The target is an OmpR/PhoB-type domain-containing protein from an unclassified Arthrobacter.

Target sequence: MQLAAPTGSPSLSRRAVRYEGSYGSIELRGSTLRINGAPVRLAPAPLAVFGALLEARGAVLTRAHLASILPGVADAHALDMTVSRLRKALPDPRLVATVVKRGYRIPV

Starting minibinder: NNNYYKYIKKAKKKEFKFMKKQIEKGEPIEEDDAEPLADGQAFDLVENGEIEDDEEYEILQPLFEKHFKKILKEVKKEIKKEQ

A model of the two together, with the target as the first chain:
Amino acid sequence: MQLAAPTGSPSLSRRAVRYEGSYGSIELRGSTLRINGAPVRLAPAPLAVFGALLEARGAVLTRAHLASILPGVADAHALDMTVSRLRKALPDPRLVATVVKRGYRIPV
Amino acid sequence: NNNYYKYIKKAKKKEFKFMKKQIEKGEPIEEDDAEPLADGQAFDLVENGEIEDDEEYEILQPLFEKHFKKILKEVKKEIKKEQ
């Protein structure tokens, strides 16, 4: 049994974020995502976007805000591609909505 | 309307460069990607203060999407010719 794992930070990765939305029951624990109980695999950047939207619990996040939290996303246009990839990987692309003039959200 | 032509022309040039760079990096772009990219372009105009109302957004977004689908075809054709 190895105990060299990070001892000062990782309890955050074990916290589950749960959300009951219009298009599904969503649970995210670390990098493990389930929608309506079924596992969903996301690449790191789409997962980070979805996690942020999930933490917002239906609130709209601006494109500038979303871009600022993704260390590998250099600009808002790259974010738009990441959102496209996220939607394609979800069982229902309506789980991520564009709010005209505002940004993105997970609908309630 | 003259402002709309200006925005479309500028967006097509920017999008061509973006799509070419992405494809050359091995990131596939599909026709369905045109919608979120068009949303982003129209959103940029709002954030920059160049358009202010929902009507302009609703007019421009579909025009961007239509042109971006064409741009994707042009980019793929140009990359193929360079090979």

The structures and binding effects here are all computed, so experiments might tell a different story.

Round 1 tried F18N+L37I, in the binder's helices 1 and 2, and the takeaway was that predicted binding deteriorated. An aromatic ring became a small amide, and a leucine became its beta-branched isomer. Neither this variant nor the starting design could be placed reliably on the target, so contacts couldn't explain the drop. The starting design stayed.

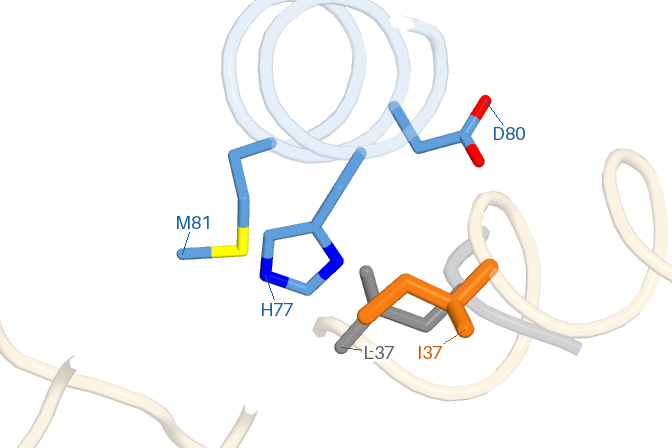
L37I near target H77, D80 and M81, with the old side chain in gray, the new one in orange and target residues in blue. Only one of the repeated predictions is pictured each time, with dashes for its possible hydrogen bonds; the discussion ignores those that don't recur across predictions.

In round 2, the G40V variant was predicted to bind less tightly than the starting design and was dropped. Valine added a branched side chain to helix 2 where glycine had none. With the binding mode uncertain both before and after, there was no telling whether that bulk got in the target's way.

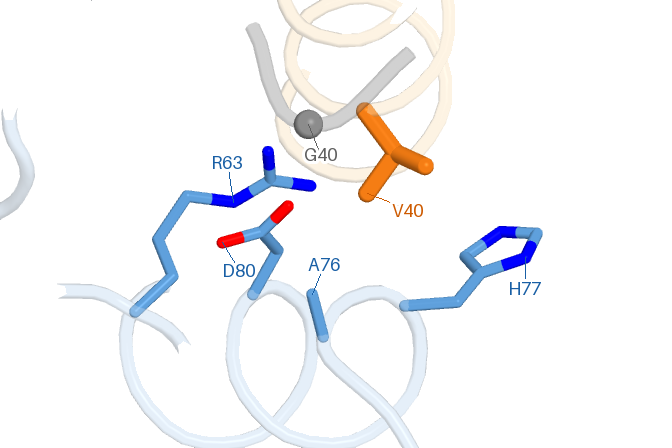
G40V with target R63, A76, H77 and D80.

Round 3's binder, with E47Y, was a weaker predicted hit than the starting design. The mutation traded a negative charge on helix 2 for an aromatic ring. Again there was no trustworthy complex to interpret, and the starting sequence went forward unchanged.

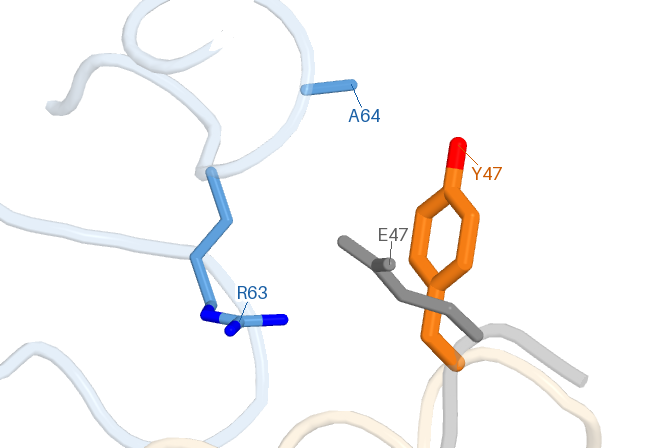
E47Y beside target R63 and A64.

For P36D+D39E in round 4, the takeaway was a large improvement in predicted binding. The binder now had a well-defined position, with helix 2 against the target. Its D36 rested against target S84 and hydrogen-bonded to it, E39 did the same with target T98, and both formed salt bridges with target R87.

The two acids thus linked a target helix and a target strand around one arginine. Removing proline may also have regularized helix 2, and glutamate's extra methylene may have supplied useful reach, but the mutations arrived together and shared the credit. This became the best design so far.

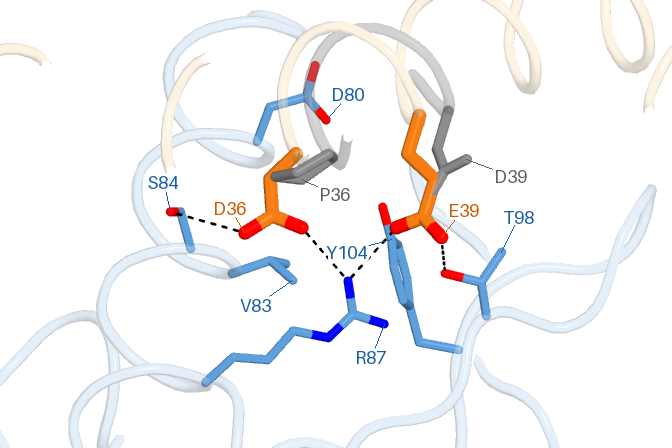
P36D+D39E with target residues including S84, R87 and T98.

The round 5 complex, carrying F43V+E47R, was modelled as far less tight than that of the best design so far. Binder F43 had nestled against target R63, K101, R102 and G103, while E47 had only grazed R63. After the mutations, no dependable binding mode remained. Valine was probably too short to replace the ring, and the new arginine may have repelled target R63. Either could have been responsible, and both were discarded.

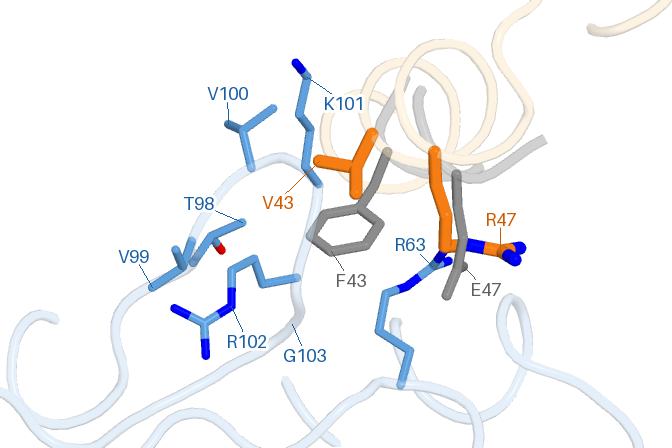
F43V+E47R with target R63 and the T98 to G103 stretch.

With A11V, the round 6 binder was predicted to be a comparable hit to the best design so far. Neither alanine nor valine at this helix 1 position made lasting contact with the target, which fit the neutral result. Binder F43 picked up packing against target V100 without evident benefit, and A11 was retained.

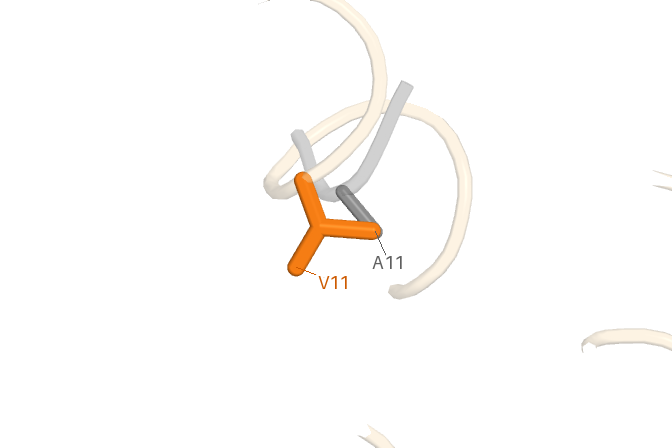
A11V, with no target residue close enough to draw.

Round 7 brought V46E, and predicted binding deteriorated. On helix 2, V46 had leaned against target K101. Glutamate still did, but it formed no salt bridge with the lysine, and binder F43 lost its contact with target R102. Putting opposite charges near each other doesn't guarantee that their charged ends will meet. V46 stayed.

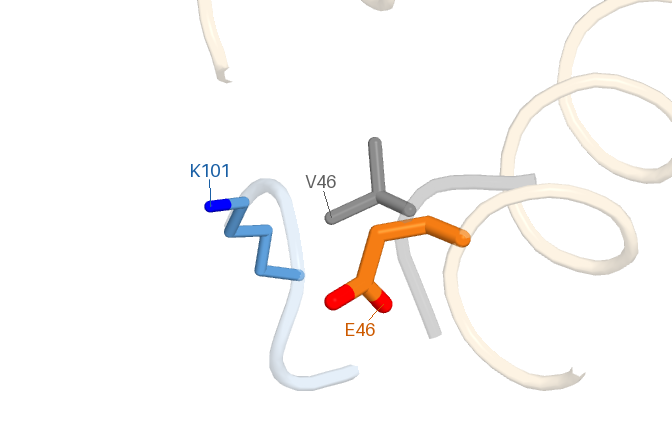
V46E next to target K101.

In round 8, the F18Q+D53A variant was predicted to bind far less tightly than the best design so far. On helix 1, F18 had lain against target H77 and M81, whereas D53, in a binder loop, had no consistent partner on the target. The variant could no longer be placed with confidence and was rejected. Losing an aromatic surface against histidine and methionine was a plausible cause, though removing the loop's acid could have mattered too.

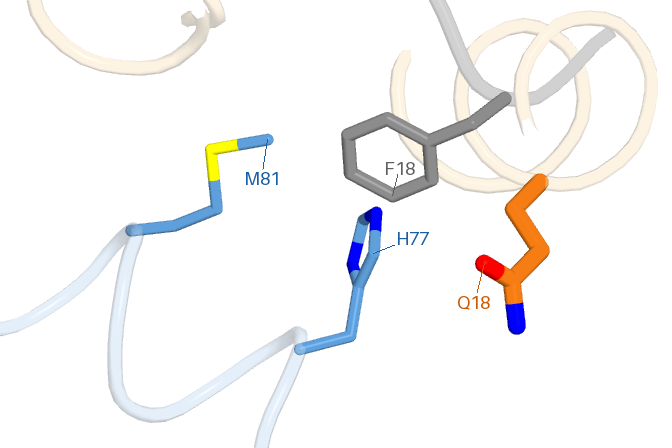
F18Q with target H77 and M81.

The round 9 binder, with F18Y+G40Q, was a far weaker predicted hit than the best design so far. It too lacked a reliable placement and was set aside. Tyrosine added a hydroxyl to the ring that had met target H77 and M81. Glutamine put a long side chain where binder G40 had just brushed target R63 and D80. Crowding there was conceivable, but this round alone couldn't separate the two mutations.

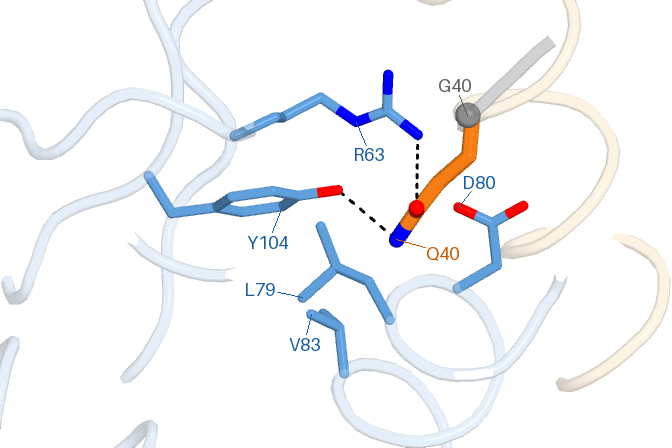
G40Q with target residues including R63, D80 and Y104.

The takeaway for round 10's D32E+D44E was that predicted binding held steady. Both helix 2 acids grew by a methylene. Position 32 gave up its packing and salt bridge with target K88 for a backbone hydrogen bond with target S84. Position 44 let go of target R63, which paired with binder E47 instead. The exchanges apparently balanced out, and the aspartates were kept.

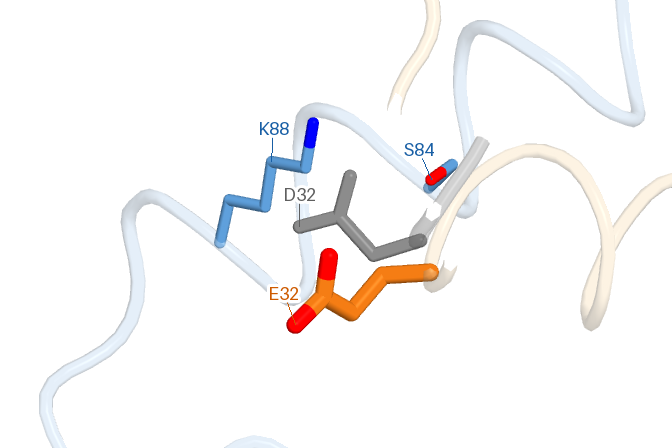
D32E with target S84 and K88.

Round 11's complex, with D53V, was computed to be far less tight than that of the best design so far. The loop aspartate had made no persistent target contact, and valine only skimmed target K101. Elsewhere, binder K14 and E15 lost their packing against target H77, although binder E47 gained a salt bridge with target R63.

Local contacts didn't explain so large a loss. Aspartate may have supported the loop's shape or the general attraction to a basic surface, which would also fit the result with D53A in round 8. D53 stayed.

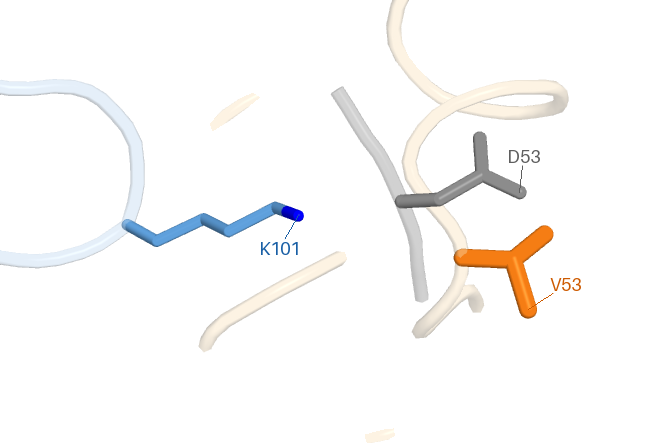
D53V near target K101.

Carrying F18Y alone, the round 12 binder was a stronger predicted hit than the best design so far and took its place. Y18 kept the packing against target H77 but no longer met M81. Meanwhile, target R85 formed a salt bridge with binder E27, giving up its salt bridge with binder D33 and its backbone hydrogen bond with binder P28.

The hydroxyl had no identified target partner, so the gain may have come from a small shift in how the binder sat. The result also pointed to G40Q as the likely problem in round 9.

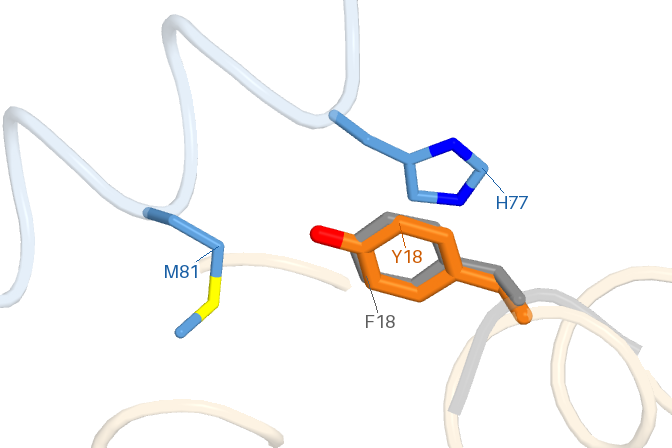
F18Y with target H77 and M81.

Round 13 tested L37T, and modelled binding deteriorated. From helix 2, L37 had reached target H77 and M81. Threonine sat against target D80 instead, and binder D36 lost its hydrogen bond to target S84. A shorter, more polar side chain probably covered the methionine poorly and may have unsettled its neighbor as well. Leucine was kept.

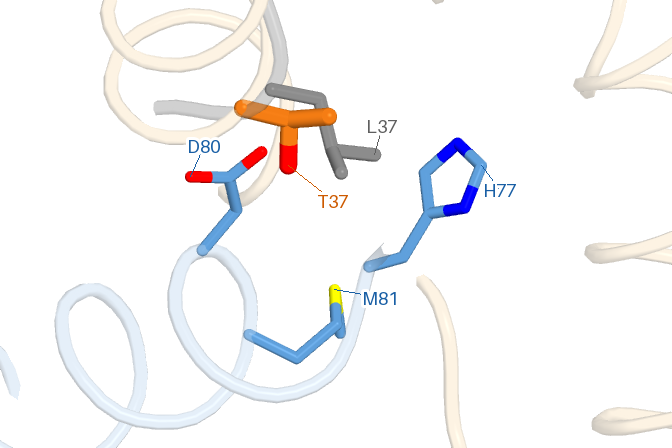
L37T among target H77, D80 and M81.

In round 14, the E15R+F43L variant was predicted to bind about as tightly as the best design so far and wasn't adopted. On helix 1, R15 packed against and hydrogen-bonded to target H77 just as glutamate had, despite the reversed charge. Binder L43 held on to target R63 and T98 and met V100, but left K101, R102 and G103.

Binder P28 and D33 regained their links to target R85. On the other side of the ledger, binder L37 left target H77, binder D54 lost its salt bridge with target K101, and binder D44 came close to the like-charged target D80. Leucine seemed a workable substitute at 43, at least in this pairing.

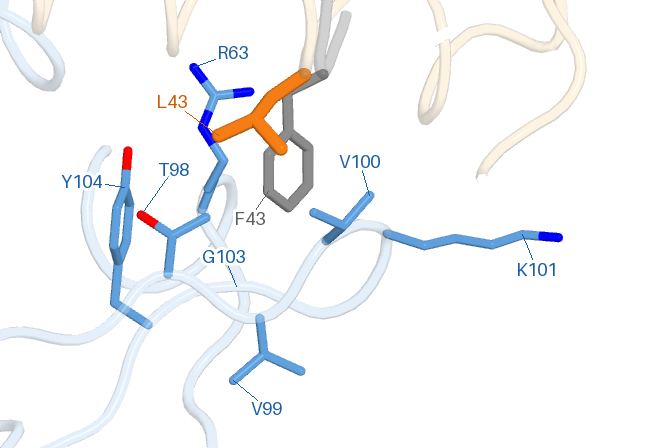
F43L with target residues including R63, T98, V100 and K101.

The binder with L37R, in round 15, was a far weaker predicted hit than the best design so far. Arginine replaced leucine's packing against target H77 and M81 with hydrogen bonds to H77, including its backbone. Binder E15 lost its hold on that histidine, and binder D44 approached target D80, acid against acid. As with threonine, giving up nonpolar contact with M81 looked costly, and new hydrogen bonds didn't compensate. L37 stayed.

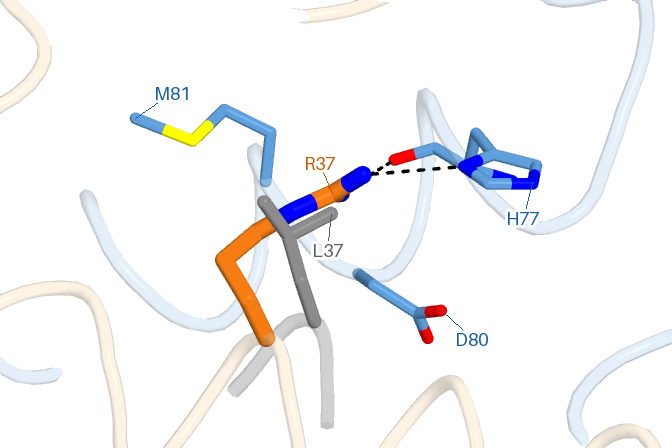
L37R among target H77, D80 and M81.

The takeaway for Y57W in round 16 was that predicted binding improved greatly. On helix 3, tyrosine had touched only target V100, while tryptophan covered both V100 and K101. The larger indole probably suited the nonpolar surface offered by a valine and the hydrocarbon stem of a lysine.

Binder F43 also gained contact with target Y104, and target R85 switched from binder E27 back to P28 and D33. Since this was a single mutation, the gain belonged to Y57W, and the variant became the best design so far.

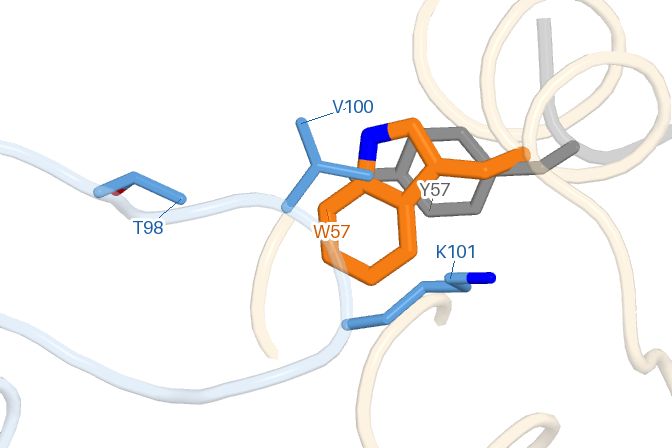
Y57W with target T98, V100 and K101.

The V46A complex in round 17 was modelled as about as tight as that of the best design so far. Alanine still touched target K101, suggesting that a small nonpolar side chain sufficed where glutamate had done poorly. Target R85 swapped its salt bridge from binder D33 to E27, and binder L37 slipped off target H77. With no clear gain, V46 was retained.

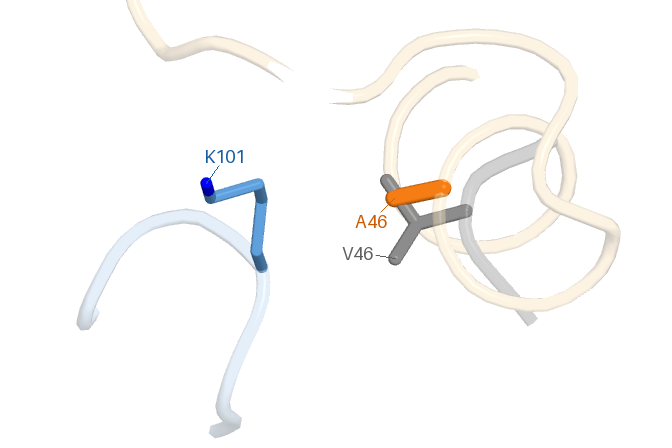
V46A next to target K101.

Round 18's binder, with E15Y+A34M, was a stronger predicted hit and became the best design so far. Y15 lay against target H77 without the hydrogen bond that glutamate had made. On helix 2, M34 had no more lasting contact with the target than alanine had. Binder D33 lost its salt bridge with target R85, and binder L37 its contact with target H77.

Those changes didn't readily explain an improvement. Tyrosine may have packed better against the histidine ring, or methionine may have helped within the binder, but neither was tested alone.

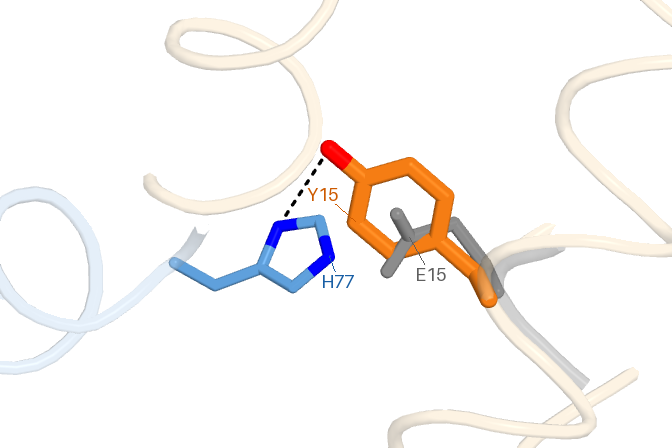
E15Y beside target H77.

For round 19's Y15E+E47K, the takeaway was that predicted binding held steady. The restored E15 hydrogen-bonded to target H77 again, and binder L37 returned to that histidine. Lysine at 47 abolished the salt bridge with target R63, and binder D44 lost its own bridge to that arginine. Either the gains offset the losses or these contacts mattered little, which also left the value of Y15 uncertain. Neither mutation was carried forward.

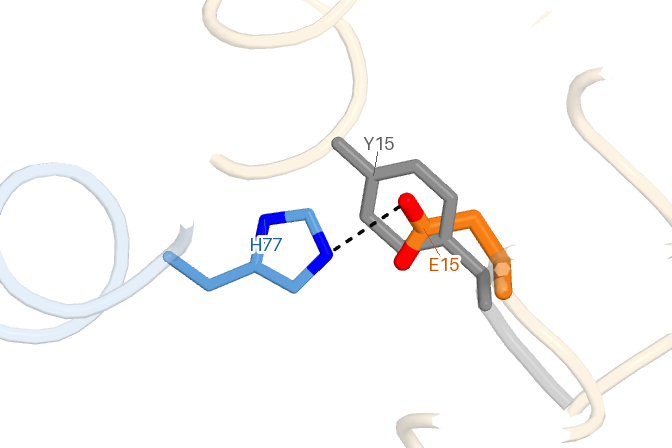
Y15E beside target H77.

The overall best was the round 18 design, carrying E15Y+F18Y+A34M+P36D+D39E+Y57W. It had a confidently modelled interface and was predicted to bind far better than the start.

Final sequence: NNNYYKYIKKAKKKYFKYMKKQIEKGEPIEEDDMEDLAEGQAFDLVENGEIEDDEEWEILQPLFEKHFKKILKEVKKEIKKEQ

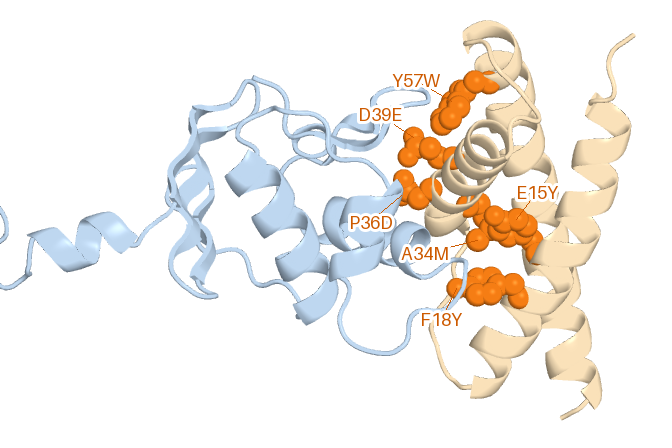
The whole final complex, with the target in pale blue, the binder in pale orange and side chains that differ from the start as orange spheres.

For this target, the predictions favor an acidic helix 2 flanked by aromatic packing. Binder D36 and E39 belong at the center, sharing target R87 and hydrogen-bonding to target S84 and T98. Around them, binder D32 and D33 pair with target K88, binder E27 with target R85, binder D44 and E47 with target R63, and binder D54 with target K101. The bridges to R63 and R85 came and went, so they look more negotiable.

For packing, the predictions favor tryptophan at binder position 57, over target V100 and K101, and tyrosine at 18, against target H77. They also favor leucine at 37, against target M81, a sizeable hydrophobic side chain such as phenylalanine at 43, and a small nonpolar one at 46. Binder position 15 appears permissive, since tyrosine, glutamate and arginine all reached target H77.

The predictions argue against polar or charged replacements for binder L37, glutamate at 46, and valine in place of the loop's D53, even though that aspartate had no steady target partner. Added bulk at binder G40 is probably best avoided too. The same goes for valine at 43 and losing the ring at 18, though those were only seen alongside other mutations.